# A nanobody against a Streptomyces addiction module component

A leucine at the end of a short, acidic helix is the most distinctive residue of this site. The target, an addiction module component from Streptomyces, presents it among glutamates and aspartates, with a second helix following closely.

Target sequence: MLDRQAEPSHDEEHRMSTDPVGRFLTALDPEHREAIGARPRQEQERLAAAWERELEADDELDTLDELSPPAAEAEAARRVLNRETD

Starting nanobody: QWQLVESGGGLVQAGGSLRLSCTASGFTVDIAMMGWYRQTAGNEREWVAYILKSGGTVYADSVKGRFTISRDNAKNTVYLQMNSLKPEDTAVYYCAAATKEGGINHLYWGQGTPVTVSS

Predicted structure:
């Protein structure tokens, strides 16, 4: 039997807004945030991992991140979603 | 030498539209990340929109759906189409260009064009 005493505390809800999934969802526009947030958590984690790789891999996004982290995060999220729908 | 010259600012009624232009010299606009920032009195400049070398566009949440950045390579000009303007959009708007050389980011600014949105 798994130990349920390991359930998240209130501090973990704050950390979810700073973890990759929470940060990825925040980078999406409201329509997509709602749609992606309704998917299974494993899918959200897969997309957030893709999003992090996008931020790290591209020189143009690296430049944008230094200038405006929110702009870089939004563009990376757009790229990840375009690969999903197209 | 890279230079950026903005134009198109002015006074407009709330709900109205305005198109800002930024003409570049010394480089072609498709080799740099181009963008618009705005600044109100007593505050830091805030980003508004970028157009990437690839042509992708990124918008601040406060302007998404109302503003459109675009690029015309033949005129070496970047535009900011501002629709459904609100008094909160009142600011000096700056064109910017960014590039990365030797691992260092360089940001170039125009002189700014003031926009006033009256209610």
């Amino acid at each position: 039997m798994l130990d349920r005493q390991a359930e998240p505390s209130h501090d973990e809800e704050h950390r979810m807004s700073t973890d990759p999934v929470g940060r990825f969802l925040t980078a999406l526009d409201p329509e997509h945030r709602e749609a992606i947030g309704a998917r299974p958590r494993q899918e959200q984690e897969r997309l957030a991992a893709a999003w992090e790789r996008e931020l790290e891999a591209d020189d143009e996004l690296d430049t944008l991140d230094e200038l405006s982290p929110p702009a870089a995060e939004a563009e990376a999220a757009r790229r990840v979603l375009n690969r999903e729908t197209d | 030498q890279w230079q950026l010259v903005e134009s198109g600012g002015g006074l407009v009624q709330a709900g109205g539209s305005l198109r800002l232009s930024c003409t570049a010299s010394g480089f072609t606009v498709d080799i740099a990340m181009m963008g618009w920032y705005r600044q109100t009195a007593g505050n830091e400049r805030e980003w508004v929109a970028y157009i990437l070398k690839s042509g992708g566009t990124v918008y601040a949440d406060s302007v998404k759906g109302r503003f459109t950045i675009s690029r015309d390579n033949a005129k070496n000009t970047v535009y900011l189409q501002m629709n459904s303007l609100k008094p909160e959009d009142t600011a000096v708007y700056y064109c910017a260009a960014a590039t990365k050389e030797g691992g260092i980011n360089h940001l170039y600014w125009g002189q700014g064009t003031p926009v006033t949105v009256s209610s």

All structures and outcomes here are computed rather than measured, so real binding may differ. Numbering runs sequentially along each chain, without an antibody scheme. The leucine is the target's L67, and the site spans target residues D59 to R79. Each mutant is made from the best design so far, initially the starting nanobody, which cannot be placed reliably on the target.

## The CDR2 region and its neighbouring loops

The Y50->K + L107->I mutant is predicted to bind less avidly than the starting design. It puts a charge in place of a CDR2 aromatic ring and reshapes a CDR3 leucine. Without a dependable pose, contacts cannot explain the loss.

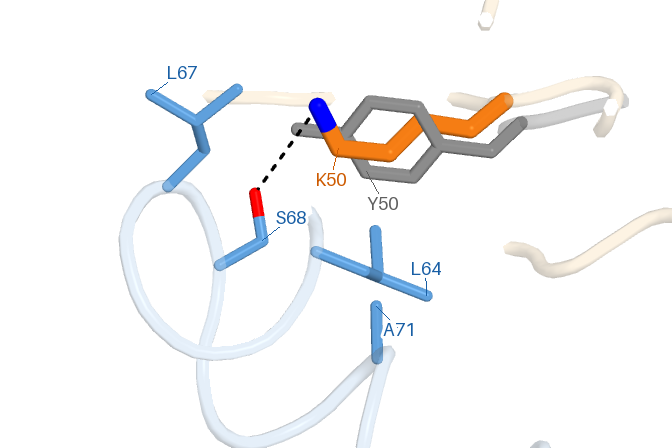
Y50->K near target L64, L67, S68 and A71, with the old side chain gray, the new one orange and target residues blue. Here and below, any dashes link polar atoms that lie close in one sampled model; the discussion ignores those that don't recur across predictions.

For T57->N, the prediction is no difference in complex formation. One small polar CDR2 side chain replaces another, the pose stays uncertain, and the replacement is not kept.

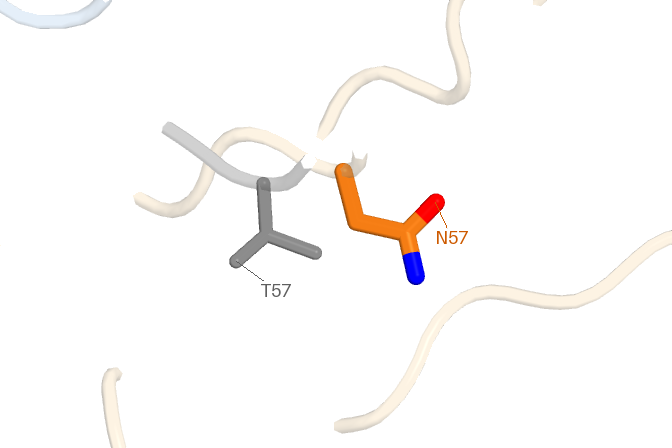
T57->N, with no target residue close enough to draw.

The replacement Y50->L leaves the binder's modelled hold neither tighter nor looser. A definite contact does appear, with the new leucine resting against target L64. This hydrophobic pairing brings no overall advantage, so the starting design stays.

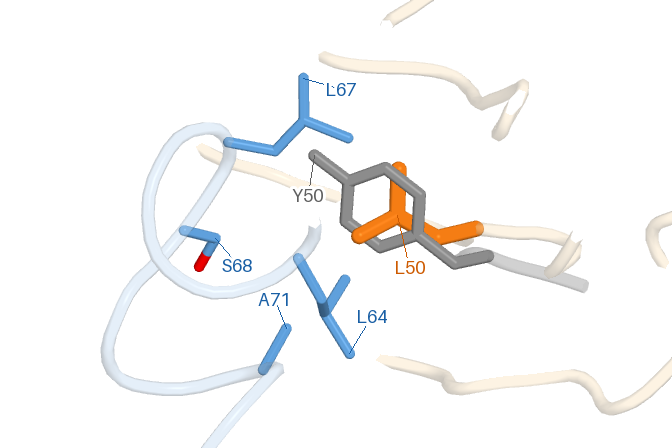
Y50->L beside target L64, L67, S68 and A71.

With M33->G + L52->I, the binder is expected to grip worse. CDR1 loses a long hydrophobic side chain, while a CDR2 side chain now branches closer to the backbone. No reliable pose shows which replacement matters.

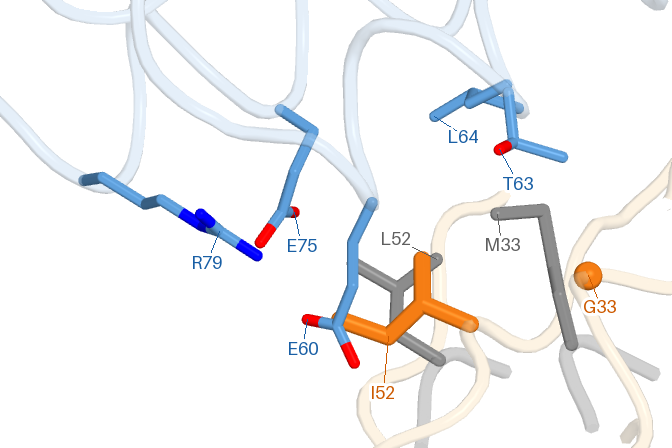
M33->G + L52->I near target E60, T63, L64, E75 and R79.

The V58->M + N105->Y mutant is predicted to bind less avidly than the best design so far. Both side chains grow, one in CDR2 and one in CDR3, but their contacts are unresolved.

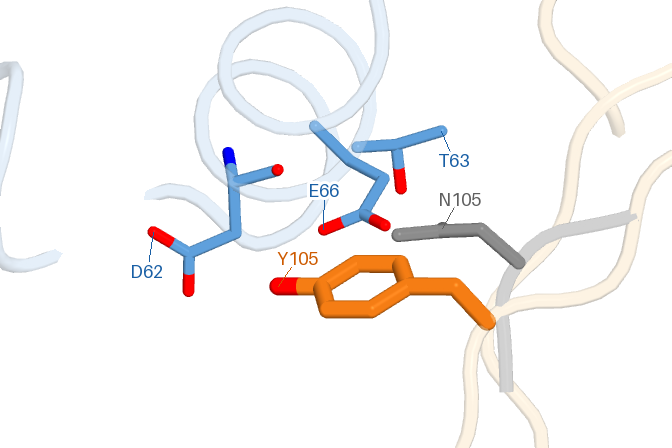
N105->Y beside target D62, T63 and E66.

For V58->L + K100->D, the computed consequence for complex formation is a loss. Position 58 gains a carbon and CDR3 position 100 turns from positive to negative. An acidic target might repel the aspartate, although neither a pose nor a single replacement tests this.

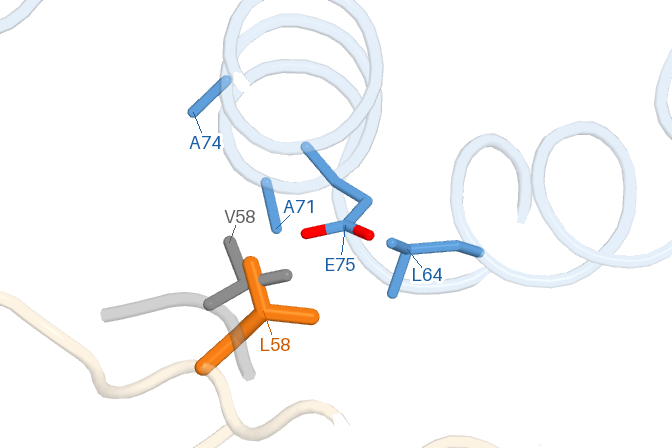
V58->L near target L64, A71, A74 and E75.

The pair L52->K + K100->L loosens the predicted hold. Leucine and lysine trade places between CDR2 and CDR3, leaving net charge unchanged. Their location therefore seems to matter, though the binder's placement remains uncertain.

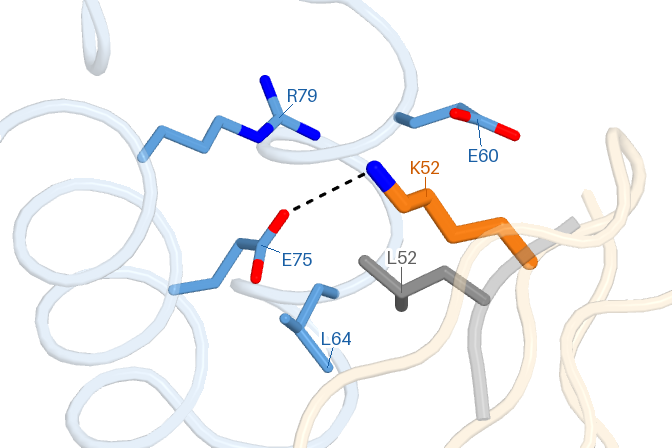
L52->K among target E60, L64, E75 and R79.

With S54->N + V58->R, the modelled grip is worse. CDR2 gains an amide and a long cationic side chain, with no trustworthy contacts to interpret. Adding positive charge against an acidic target does not guarantee a gain.

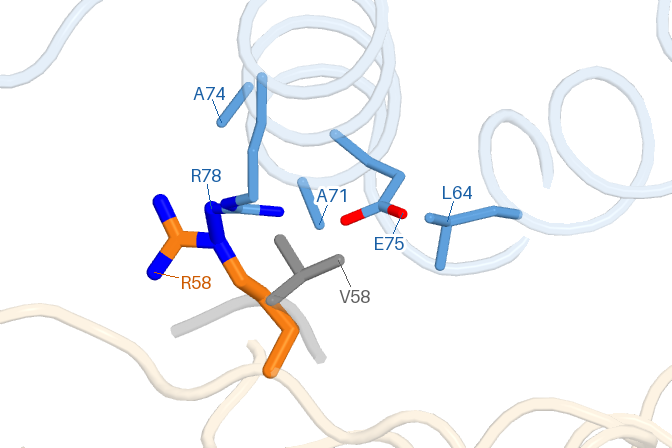
V58->R near target L64, A71, A74, E75 and R78.

The T57->K mutant is expected to bind about as well as the best design so far. The pose is still unsettled, but tolerance of both lysine and asparagine suggests that this side chain contributes little to the interface.

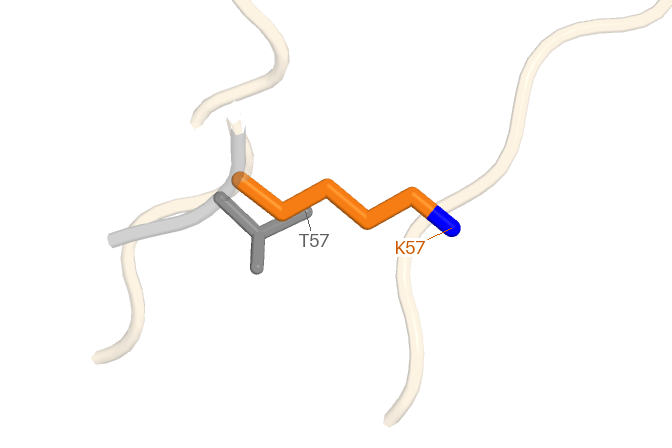
T57->K, with no target residue within drawing distance.

For N105->K + L107->W, the predicted effect on complex formation is a loss. CDR3 takes on a positive charge and a bulky ring together, and the geometry is too uncertain to blame either.

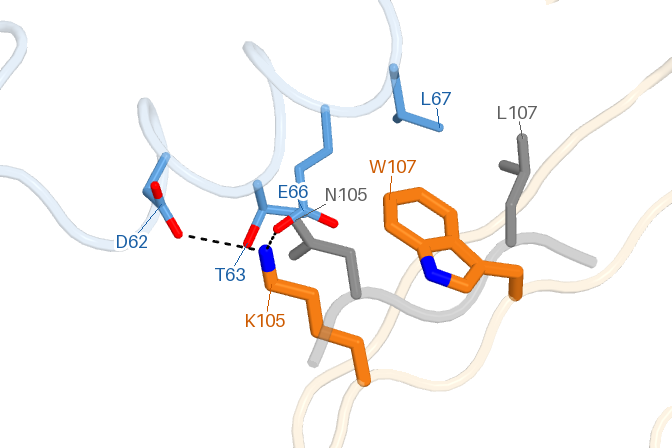
N105->K + L107->W near target D62, T63, E66 and L67, with the old binder laid onto the new pose.

The pair T57->N + K100->H makes the computed hold neither tighter nor looser. A mostly neutral histidine seems an acceptable substitute for lysine here, though no contacts can be assigned. The starting design remains the best so far.

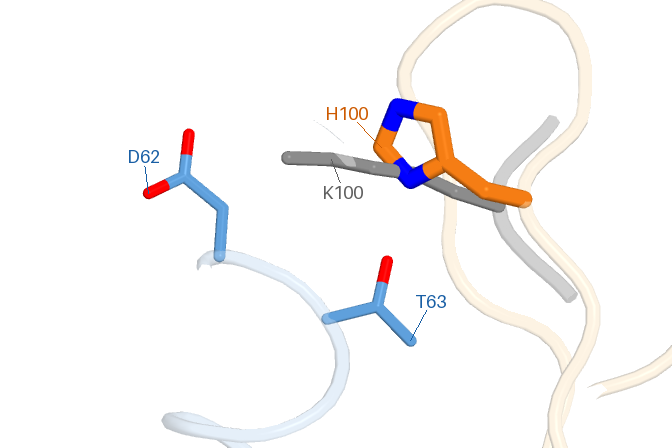
K100->H beside target D62 and T63.

## The surface around target L64 and L67

With Y50->I, the binder is predicted to grip better. It now has a defined pose, in which I50 packs against both target L64 and L67. Leucine at this position reaches only L64, so shape probably matters alongside hydrophobicity: isoleucine branches nearer the backbone and may fit the two leucines more closely. This replacement is carried forward.

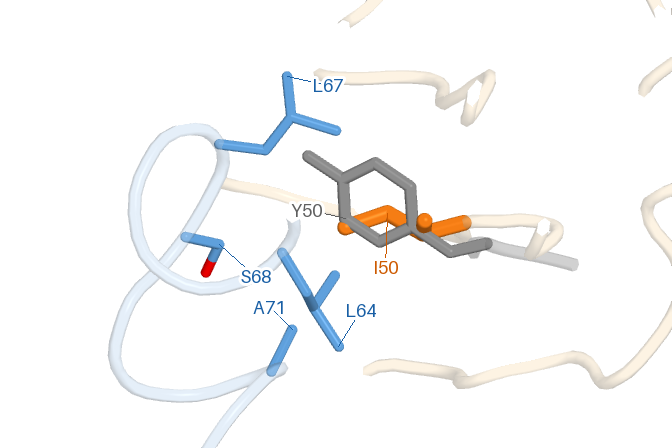
Y50->I beside target L64, L67, S68 and A71.

The S54->T + A98->V mutant is expected to bind about as well as the best design so far. Binder S54 only grazes target E60, whereas threonine hydrogen bonds to it. In CDR3, valine keeps alanine's contact with target L67 and adds T63.

Elsewhere, however, hydrogen bonds disappear between the binder's K53 backbone and target E60, and between binder N105 and target D62 and T63. The gains and losses plausibly cancel, and neither replacement is kept.

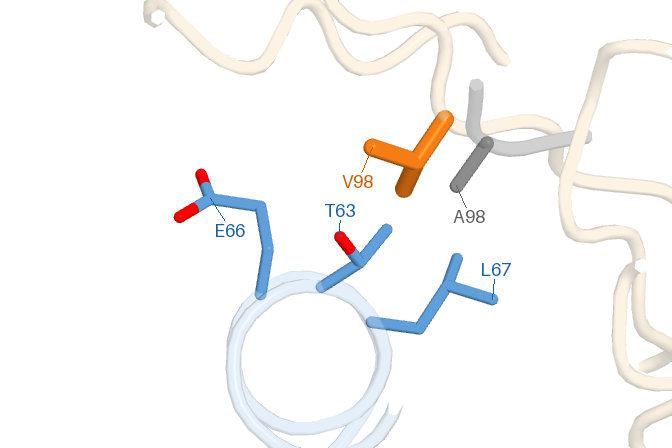
A98->V near target T63, E66 and L67.

For L52->H, the computed consequence for complex formation is a large loss. Binder L52 lies against target E60, L64 and E75, spanning both helices, and with histidine the reliable pose vanishes. A flat, polar ring probably cannot reproduce leucine's packing against L64 and the glutamates' carbon stems.

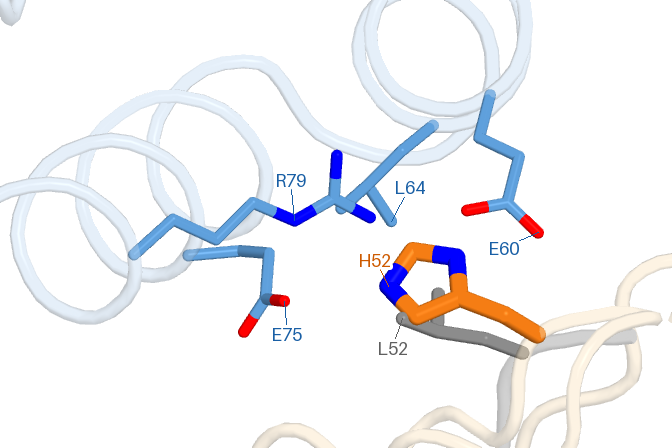
L52->H among target E60, L64, E75 and R79.

The pair M33->D + V58->I loosens the modelled hold. Beforehand, binder M33 covers target E60, T63, L64 and L67, while V58 meets target A71 and E75. Afterwards, the binder has no dependable placement. Burying a carboxylate beside leucines and a glutamate is a plausible cost, but the isoleucine's share is unknown.

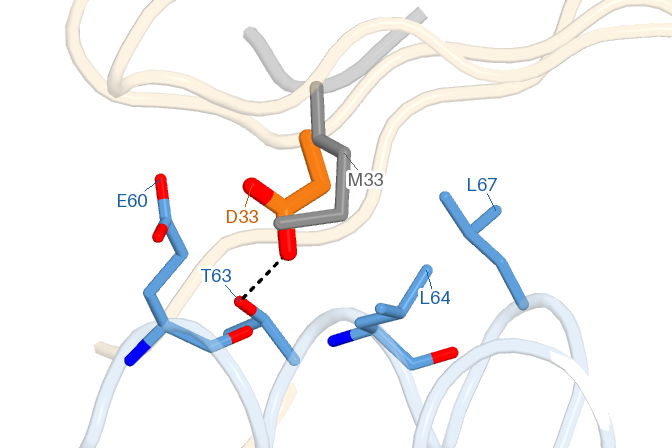
M33->D facing target E60, T63, L64 and L67.

With M33->I + G56->S, the binder is expected to grip better. Isoleucine keeps methionine's contacts with target E60, T63 and L64 but gives up L67. Serine brushes target R78, where glycine has no steady partner. Binder K53 also comes to rest against target E60, while binder K100 loses its salt bridge to target D59.

These mixed changes do not clearly explain the gain, and neither replacement can take sole credit. Both are carried forward with I50.

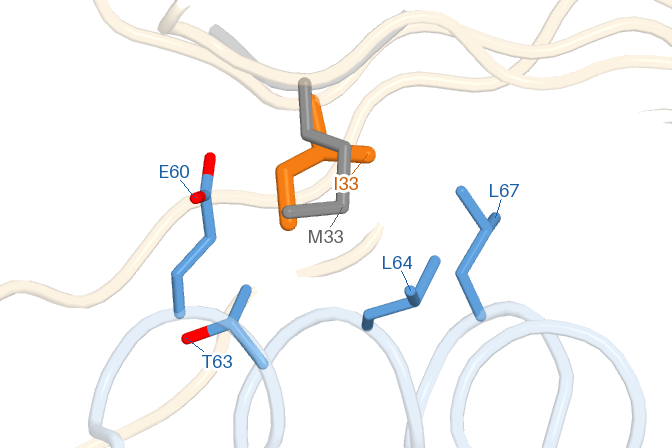
M33->I facing target E60, T63, L64 and L67.

## The acidic rim and the second helix

The N105->M mutant is predicted to bind less avidly than the best design so far. The asparagine hydrogen bonds to target D62 and T63 and packs against T63 and E66, whereas methionine retains only the E66 contact. Packing also lapses between binder K100 and target D59, and between binder L107 and target E66. Methionine lacks the amide's donor and acceptor groups, which probably help seat CDR3 along this polar rim, so N105 stays.

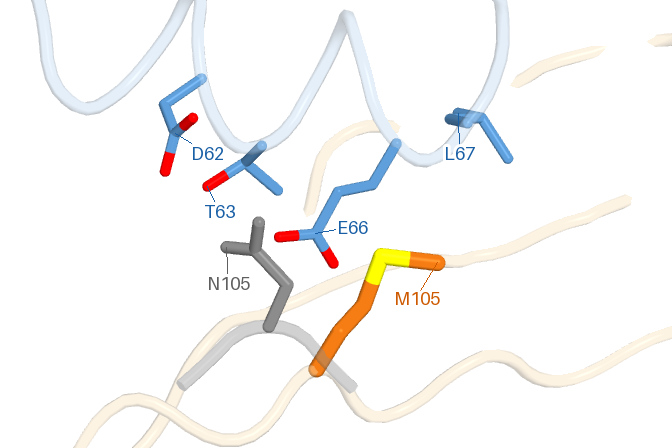
N105->M beside target D62, T63, E66 and L67.

For V58->H + A98->G, the predicted consequence for complex formation is a large gain. Histidine preserves valine's contacts with target A71 and E75, extends to A74 and hydrogen bonds to E75. Glycine gives up alanine's packing against target L67 and only skims T63 and L67.

Meanwhile, binder I33 reaches target L67 and binder S56 gains a hydrogen bond to target E75. Binder W47, K53 and N105 lose their packing against target P70, E60 and E66, respectively. Histidine may suit the second helix by combining a flat face with a polar edge, and glycine may let the first helix settle closer, but their effects cannot be separated. Both are kept.

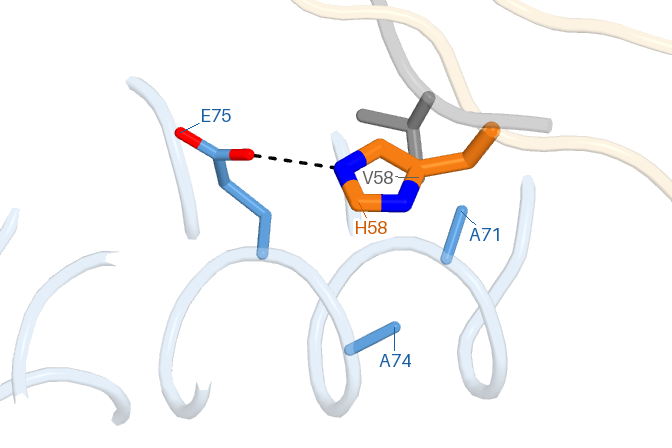
V58->H beside target A71, A74 and E75.

## The whole interface

The best design overall carries M33->I + Y50->I + G56->S + V58->H + A98->G. It is predicted to bind far better than the start, with moderate confidence in the modelled interface.

Final nanobody: QWQLVESGGGLVQAGGSLRLSCTASGFTVDIAIMGWYRQTAGNEREWVAIILKSGSTHYADSVKGRFTISRDNAKNTVYLQMNSLKPEDTAVYYCAAGTKEGGINHLYWGQGTPVTVSS

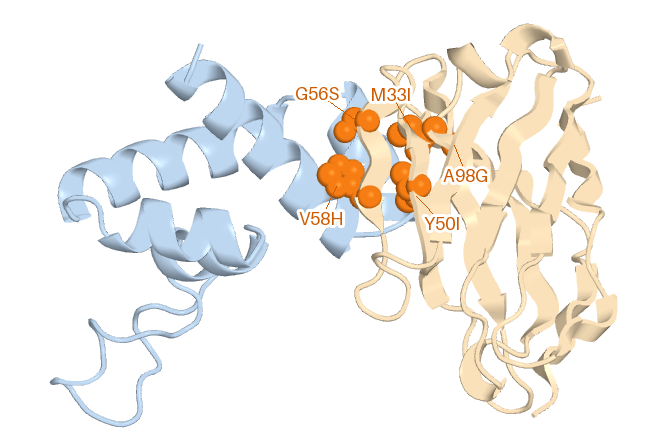
The final complex, with the target pale blue, the binder pale orange and side chains that differ from the start as orange spheres.

The predictions favor an aliphatic centre over target L64 and L67. In the final model, binder I33 touches both leucines, I50 and L52 meet L64, and L107 meets L67. The framework borders this patch: binder Y37 packs against L67 and hydrogen bonds to its backbone, while binder W47 covers target S68 and A71.

Around that centre, they favor side chains that can hydrogen bond. On one side, binder N105 bonds to target D62, T63 and E66, and binder K100 forms a salt bridge with D62. On the other, binder S56 and H58 share target E75, with S56 also bonding to target R78. Glycine is favored at binder position 98, at least alongside H58, while position 57 appears permissive.

The clearest things to avoid, according to the predictions, are histidine in place of binder L52 and methionine in place of N105. Charges at binder positions 33, 50 and 52, or glycine at 33, also look unfavorable, although that evidence comes only from paired replacements.